Mutating a minibinder against a LytTR family regulator

The target is a LytTR family transcriptional regulator from Bacteroidota, and the sequence used here may represent a single domain of the protein.

Target sequence: MKVFEDDILYIESLKDYVRIHTSKRIFVTKFQIGEIEKILTQEDFIRIHKSYIVNSNMITSYNAQEIEIDDISLPLGRSYKIIVERKLKG

The binder is a helical miniprotein of 64 residues, starting from this sequence: MSEEKEQERRDFYILVNFFIRIFKEFKKEGYSDEEIKAKIKEMVLGNDEIMEKAVNEVFKIMLQ

A model of the two together, with the target as the first chain:
């Protein structure tokens, strides 16, 4: 069942906790973004920045500097550009 | 009427699936069930009733 990925837009790291941004609300949990990355990158989630993981199914546009989800622009980190470009093209 | 109840069920379901993935990843890293339970409990911020219910449901599912 994959309905639930449709509701998560992106995950934001705030040091000792993360904000899980969904279409309706934000959930906050005490967790490290690097551990979440391991869990979610076997799905359609892509780490685009030291502070952001995005749901690739929700990306509306992207360029060399930013990933957009509807009206939300998130920075594409310098060290993530090659990996993200490969995931988005492939 | 029941719109708030539907949203709570949707929120619960999102959190259950999220924490199931976390539980499975900790299992792959070699943590025991009791260690995973403690780690996930630490992730729940105080006063988040829906998250607490979701985490308890995950333990019910994964430890059975």
């Amino acid at each position: 069942m994959k309905v639930f990925e449709d509701d998560i837009l992106y995950i934001e790291s705030l040091k000792d906790y993360v904000r899980i941004h969904t279409s309706k609300r934000i959930f906050v949990t005490k967790f490290q973004i690097g551990e979440i990355e391991k869990i979610l990158t076997q799905e359609d989630f892509i780490r685009i920045h030291k502070s952001y993981i995005v749901n690739s199914n929700m990306i509306t546009s992207y360029n060399a500097q930013e990933i957009e989800i509807d009206d939300i622009s998130l920075p594409l980190g310098r060290s993530y550009k090659i990996i993200v470009e490969r995931k988005l093209k492939g | 009427m029941s719109e708030e109840k539907e949203q709570e069920r949707r929120d619960f379901y999102i959190l259950v699936n999220f924490f199931i993935r976390i539980f499975k990843e900790f299992k792959k890293e070699g943590y025991s069930d009791e260690e995973i339970k403690a780690k996930i409990k630490e992730m729940v911020l105080g006063n988040d009733e829906i998250m607490e219910k979701a985490v308890n449901e995950v333990f019910k599912i994964m430890l059975q």

The site on the target includes strand residues I20, F27, V28 and T29, helix residues I36, K38 and I39, and loops carrying both nonpolar side chains (F4, I8, F31) and charged ones (D6, D7, K24, R25, K30, E43). All structures here are computed, and the effects on binding are predictions that no experiment has checked.

Trial 1. F18K puts a positive charge in place of an aromatic ring on binder helix 1. The starting design has no reliable placement on the target, so its contacts are unknown. The variant ranks worse. It cannot be placed either, and any cost of losing the ring is only an inference.

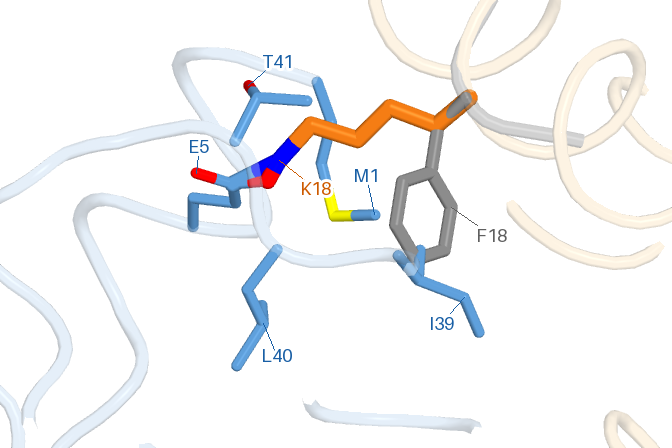
F18K, with the old binder laid onto the new pose, shows the old side chain in gray, the new in orange and target M1, E5, I39, L40 and T41 in blue. In every panel, a dashed line is a polar contact in that particular model; the description keeps to bonds found in a majority of the models.

Trial 2. R21I swaps a helix 1 arginine, which has no known partner, for a branched nonpolar residue. Predicted binding is essentially unchanged, and the starting sequence remains the working design. The pose is still too uncertain to interpret.

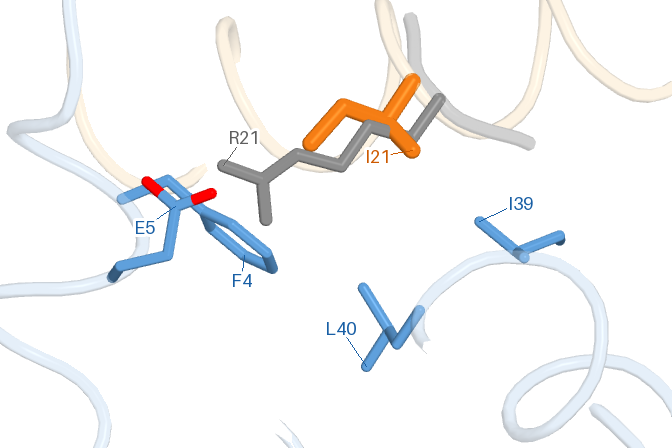
R21I is shown with target F4, E5, I39 and L40.

Trial 3. E25I/F26S removes an acid and an aromatic ring from adjacent helix 1 positions, neither with assignable contacts. The pair ranks about level with the working design and is not kept. No dependable pose emerges to show whether both mutations are neutral or their effects cancel.

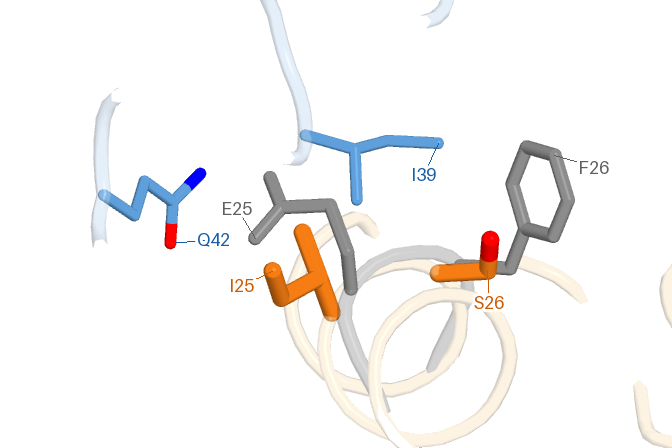
E25I/F26S appears with target I39 and Q42, the old binder laid onto the new pose.

Trial 4. R21H/L45F shortens the helix 1 arginine to histidine and enlarges a loop leucine to phenylalanine, again with the old contacts unknown. This variant comes out behind in the prediction. Its placement stays unresolved, leaving the result unexplained.

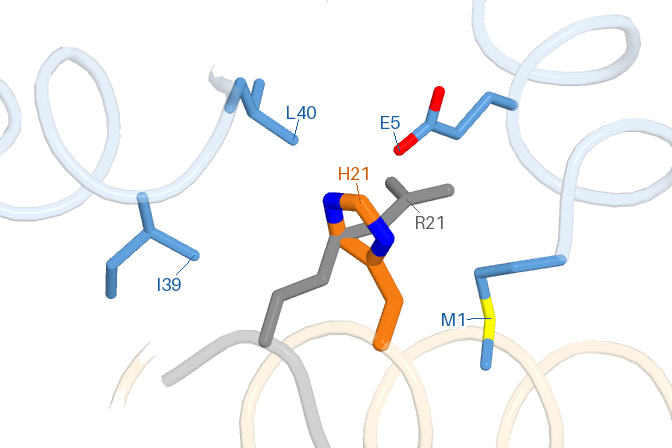
R21H is drawn with target M1, E5, I39 and L40.

Trial 5. F18Y/E25R adds a hydroxyl to one helix 1 side chain and reverses the charge of another, neither of which has a defined partner. Predicted binding is much stronger, and this becomes the working design. The binder now takes a definite pose. Its Y18 rests on target I20 and I36 and hydrogen bonds to T29, while its R25 lies along target K38 and I39 and hydrogen bonds to the K38 backbone. Tyrosine plausibly suits a nonpolar patch with a polar threonine at its edge, although the credit cannot be divided between the mutations.

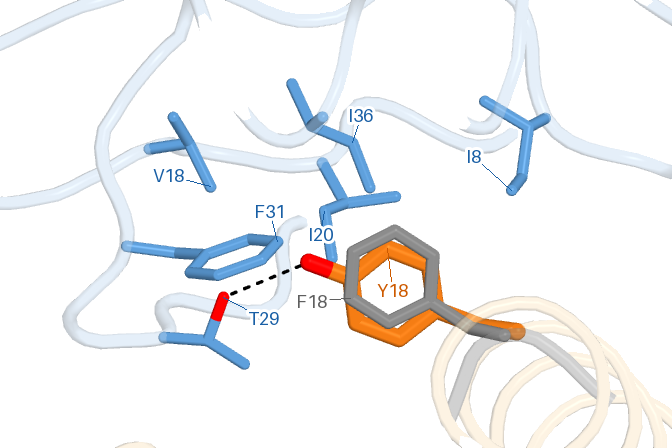
F18Y is shown among target I8, V18, I20, T29, F31 and I36.

Trial 6. R21M/R25I makes two binder arginines nonpolar. R21 forms salt bridges with target D6 and E43, and binder R25 engages target K38 and I39. The variant ranks far worse and no longer has a reliable pose. Lost salt bridges could contribute, as could an isoleucine too short to reach the target helix, but this pair does not separate them.

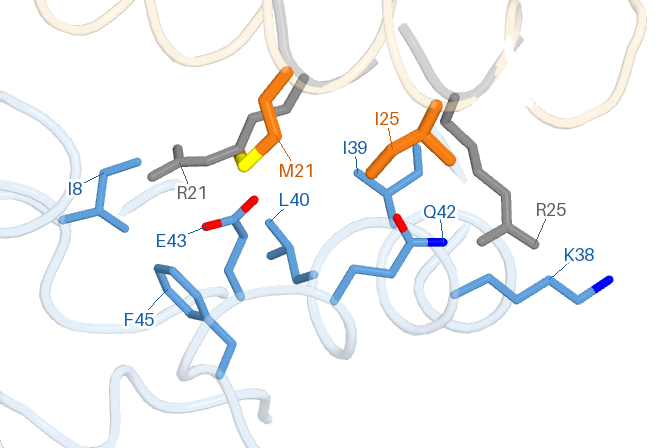
R21M/R25I appears with target residues including K38, I39 and E43.

Trial 7. R21E reverses the charge of the binder residue that pairs with target D6 and E43. Predicted binding is about the same, and R21 stays. The glutamate gives up those salt bridges and leans on target F4 and I39. Binder Y18 gains contact with target I39, while binder R25 loses its backbone hydrogen bond and sits near the like charge of target K38. The R21 salt bridges appear dispensable, perhaps because new packing compensates, which points toward position 25 as the problem in trial 6.

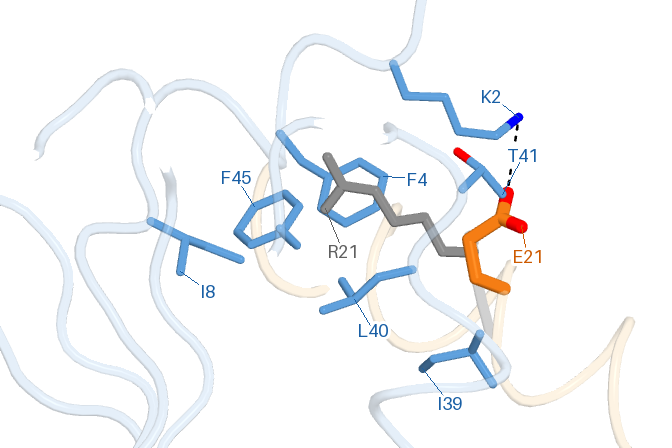
R21E is drawn with target residues including F4, I8 and I39.

Trial 8. L45M/M51L alters binder loop residue L45, which touches target Y17 and V28, and helix 3 residue M51, which lies against target T29. The pair is predicted to destabilize the complex severely. M45 holds no consistent contact, and L51 only grazes target V28 and T29. Binder D11 and Y13 also lose their packing against target R25 and F4, respectively. Both swaps preserve nonpolar character, so side-chain shape probably matters along this strand.

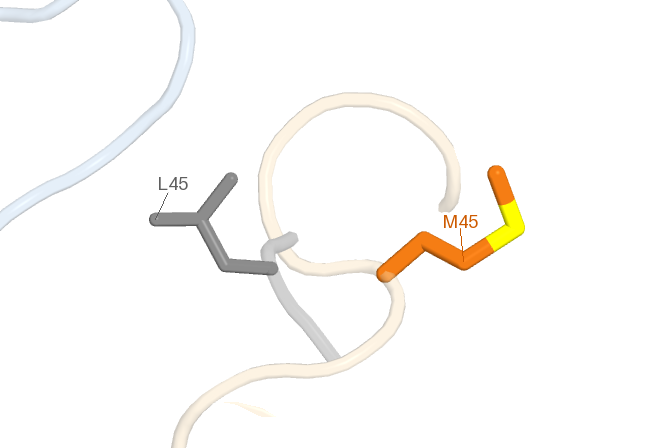
L45M is shown with the old binder laid onto the new pose and no target residue near enough to draw.

Trial 9. Y13D replaces a helix 1 tyrosine that touches target F4 with a short acid. The ranking hardly moves, and Y13 is retained. D13 has no persistent target partner, suggesting that the aromatic contact it replaces contributes little.

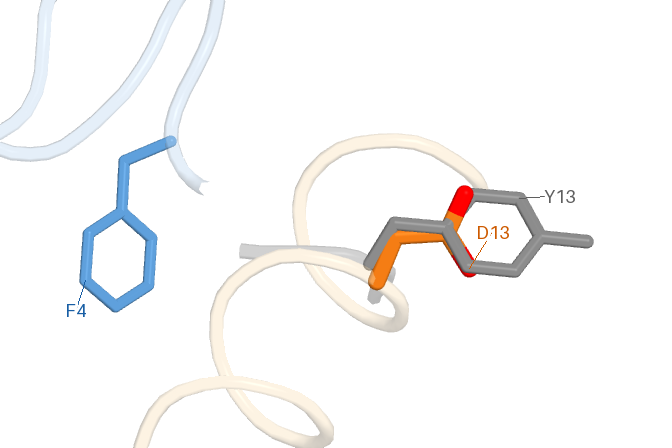
Y13D appears beside target F4.

Trial 10. L15Q/F26R introduces polar side chains where binder L15 meets target F27 and binder F26 meets target F31. Predicted binding is much weaker. The binder adopts a different pose, with Q15 hydrogen bonding to target Y10 and E12 and R26 finding no lasting partner. One or both nonpolar contacts probably help hold the earlier pose, and the new hydrogen bonds do not seem to make up for them.

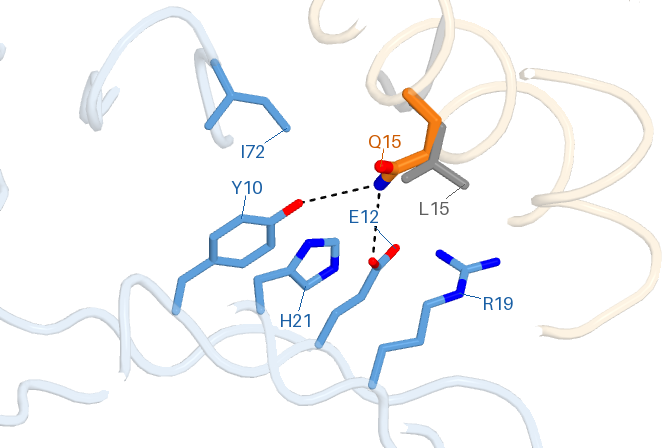
L15Q is drawn with target Y10, E12, R19, H21 and I72, the old binder laid onto the new pose.

Trial 11. M43W enlarges a helix 2 methionine that lies against target T29, K30 and F31 and shares a backbone-to-backbone hydrogen bond with K30. The mutation comes out far behind in the prediction, and the pose becomes uncertain. The two backbones approach closely here, so a rigid indole may be hard to accommodate.

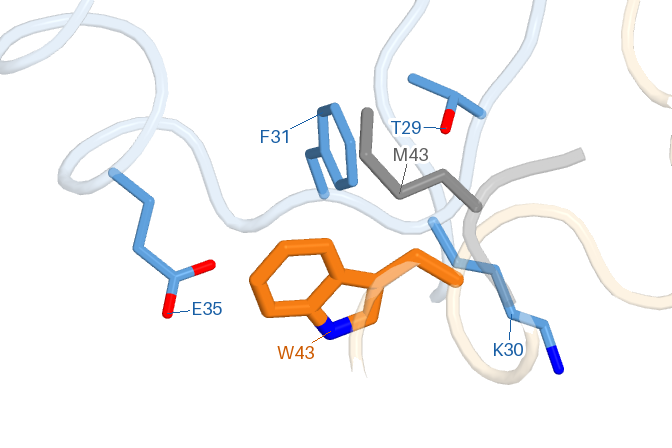
M43W is shown with target T29, K30, F31 and E35.

Trial 12. R25E/M51S restores the starting acid where binder R25 meets target K38 and I39, and shortens the methionine touching target T29. Predicted binding is sharply reduced. No trustworthy placement remains. Glutamate cannot donate arginine's hydrogen bond to the target backbone, and serine offers little nonpolar surface, so either could be responsible.

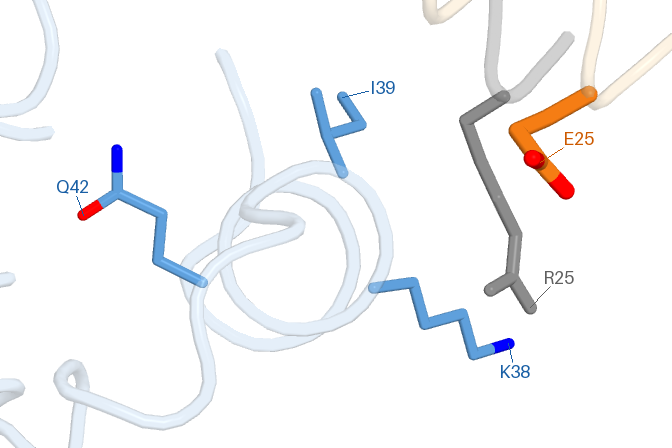
Binder R25E appears with target K38, I39 and Q42.

Trial 13. D11F/M43E puts a ring in place of the helix 1 acid next to target R25 and F27, and an acid in place of the methionine against target T29, K30 and F31. The variant ranks far worse, with no dependable pose. Phenylalanine may be a poor partner for the target arginine, or glutamate may be costly to bury beside F31, but there are no contacts to check either idea.

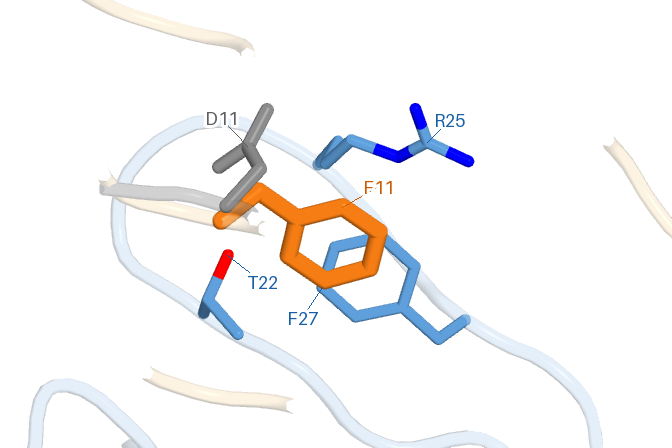
D11F is drawn with target T22, R25 and F27, the variant laid onto the earlier design's pose.

Trial 14. R25Y/M43A makes the binder residue along target K38 and I39 aromatic, and trims the methionine beside target T29, K30 and F31 to a methyl group. Predicted binding is improved, and both mutations enter the working design. Y25 still covers K38 and I39, though without the backbone hydrogen bond. A43 gives up T29 but keeps its backbone bond to K30 and its packing with K30 and F31. Elsewhere, binder D48 gains a salt bridge to target R25, while binder Y13 and I22 part from target F4 and I36. A broad ring seems able to stand in for arginine, and methionine's bulk seems unnecessary, but neither mutation is tested alone.

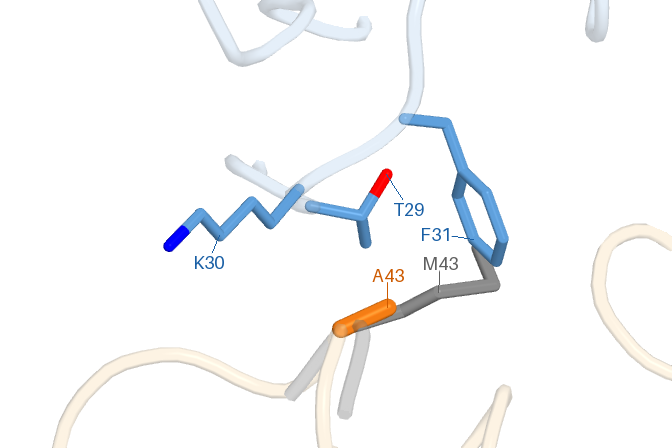
M43A is shown with target T29, K30 and F31.

Trial 15. A43F/I50L enlarges the alanine against target K30 and F31 and reshapes a helix 3 isoleucine that only brushes target R25. The pair falls far behind in the prediction. F43 retains the backbone bond and touches F31, and L50 remains marginal. Binder F26 loses target F31, although binder I22 regains target I36. The new ring may be displacing F26 from its partner.

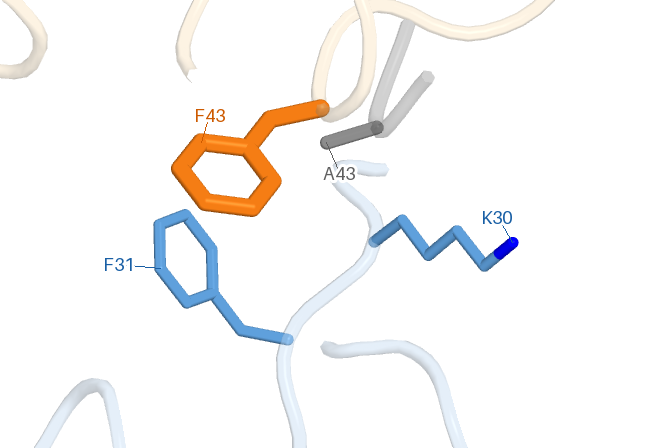
A43F appears beside target K30 and F31.

Trial 16. L15M/A43Y lengthens the leucine on target F27 and puts tyrosine in place of the alanine at target K30 and F31. A large destabilization of the complex is predicted. M15 reaches target I20 as well as F27, and Y43 keeps the alanine's contacts. However, binder D11 loses a salt bridge to target R25, and F26 again leaves target F31. That repeated loss supports crowding by a ring at position 43, though L15M may contribute.

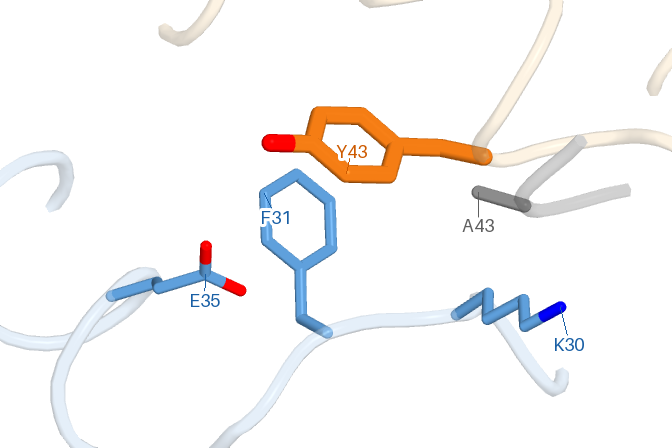
A43Y is drawn with target K30, F31 and E35.

Trial 17. I14R/Y25V places a charge where binder I14 nestles against target D7, I8 and T22, and shrinks the tyrosine on target K38 and I39. Predicted binding is far weaker, and the binder cannot be placed with confidence. Arginine may fit the isoleucine's niche poorly, while valine, like isoleucine in trial 6, may lack the reach for the target helix.

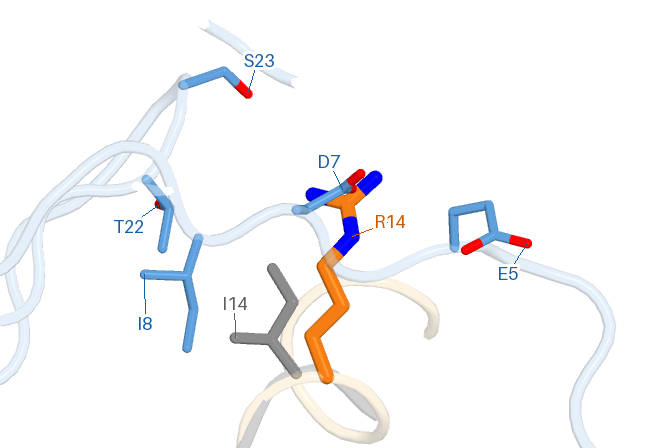
I14R is shown with target E5, D7, I8, T22 and S23, the variant laid onto the earlier design's pose.

Trial 18. I14K changes only the isoleucine against target D7, I8 and T22. It ranks worse than the working design. The pose shifts, with K14 forming a salt bridge to target D7 and touching V3 and F4, while binder D11 trades target R25 and F27 for K24. The new charge pairs apparently do not repay the loss of compact nonpolar packing.

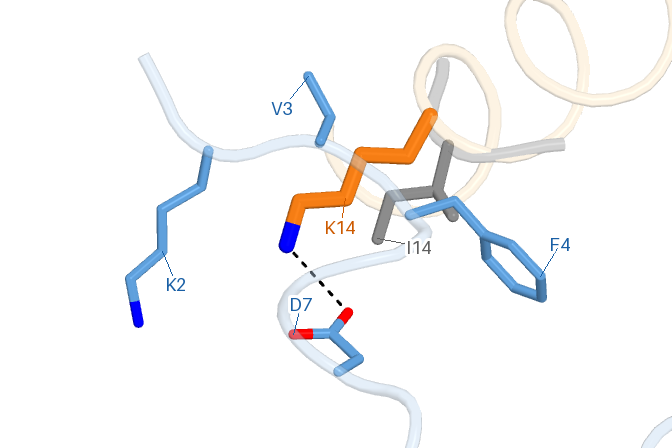
I14K appears with target K2, V3, F4 and D7, the old binder laid onto the new pose.

Trial 19. D48E adds a methylene to the binder loop acid that pairs with target R25. The mutation is predicted to stabilize the complex and is carried forward. E48 preserves the salt bridge, and neighboring N47 gains a hydrogen bond to the backbone of target V28. Binder D11 loses its own salt bridge to target R25, and binder L45 leaves target Y17 and K30. The longer acid may let the loop settle against the strand while still reaching the arginine.

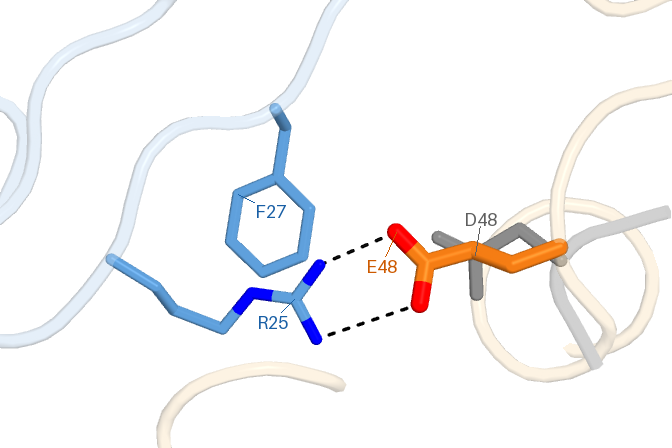
D48E is drawn with target R25 and F27.

The best design overall is that of trial 19, carrying F18Y/E25Y/M43A/D48E relative to the start. It ranks far better than the starting design and has a confidently predicted interface.

Final sequence: MSEEKEQERRDFYILVNYFIRIFKYFKKEGYSDEEIKAKIKEAVLGNEEIMEKAVNEVFKIMLQ

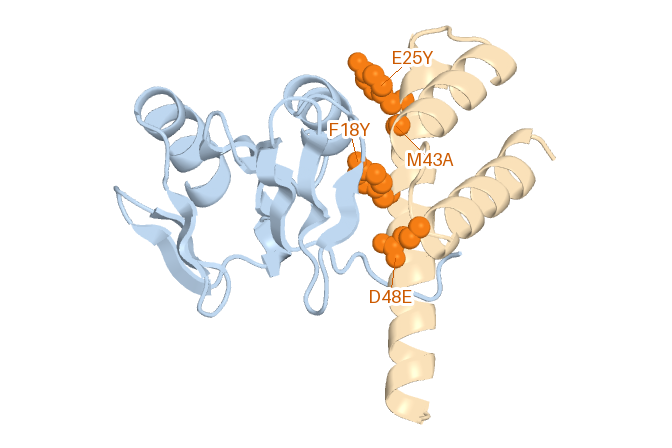
The final complex shows the target in pale blue, the binder in pale orange and the side chains that differ from the start as orange spheres.

The predictions favor a binder whose first helix covers the target's nonpolar surface. At its center, tyrosine at binder position 18 packs among target I8, I20 and I36 and hydrogen bonds to T29. Position 25 does best with a long or broad side chain, arginine or tyrosine, across target K38 and I39. Both preferences rest on paired mutations. Around them, the favored designs keep nonpolar residues, with binder I14 by target D7 and T22, L15 on target F27, I22 between target F31 and I39, and phenylalanine at position 26.

Along the target strand and its flanking loops, the predictions favor a small or flexible nonpolar residue at binder position 43, whose backbone bonds to target K30. They also favor glutamate at 48, paired with target R25, and keeping methionine at 51 against target F27 and T29. Binder positions 13 and 21 appear more tolerant, each accepting an acid with little predicted effect.

The predictions argue against aromatic rings at binder position 43 and positive charge at 14. On the less direct evidence of paired mutations, they also disfavor short branched residues at 25, an acid at 43, and polar replacements at 15, 26 and 51.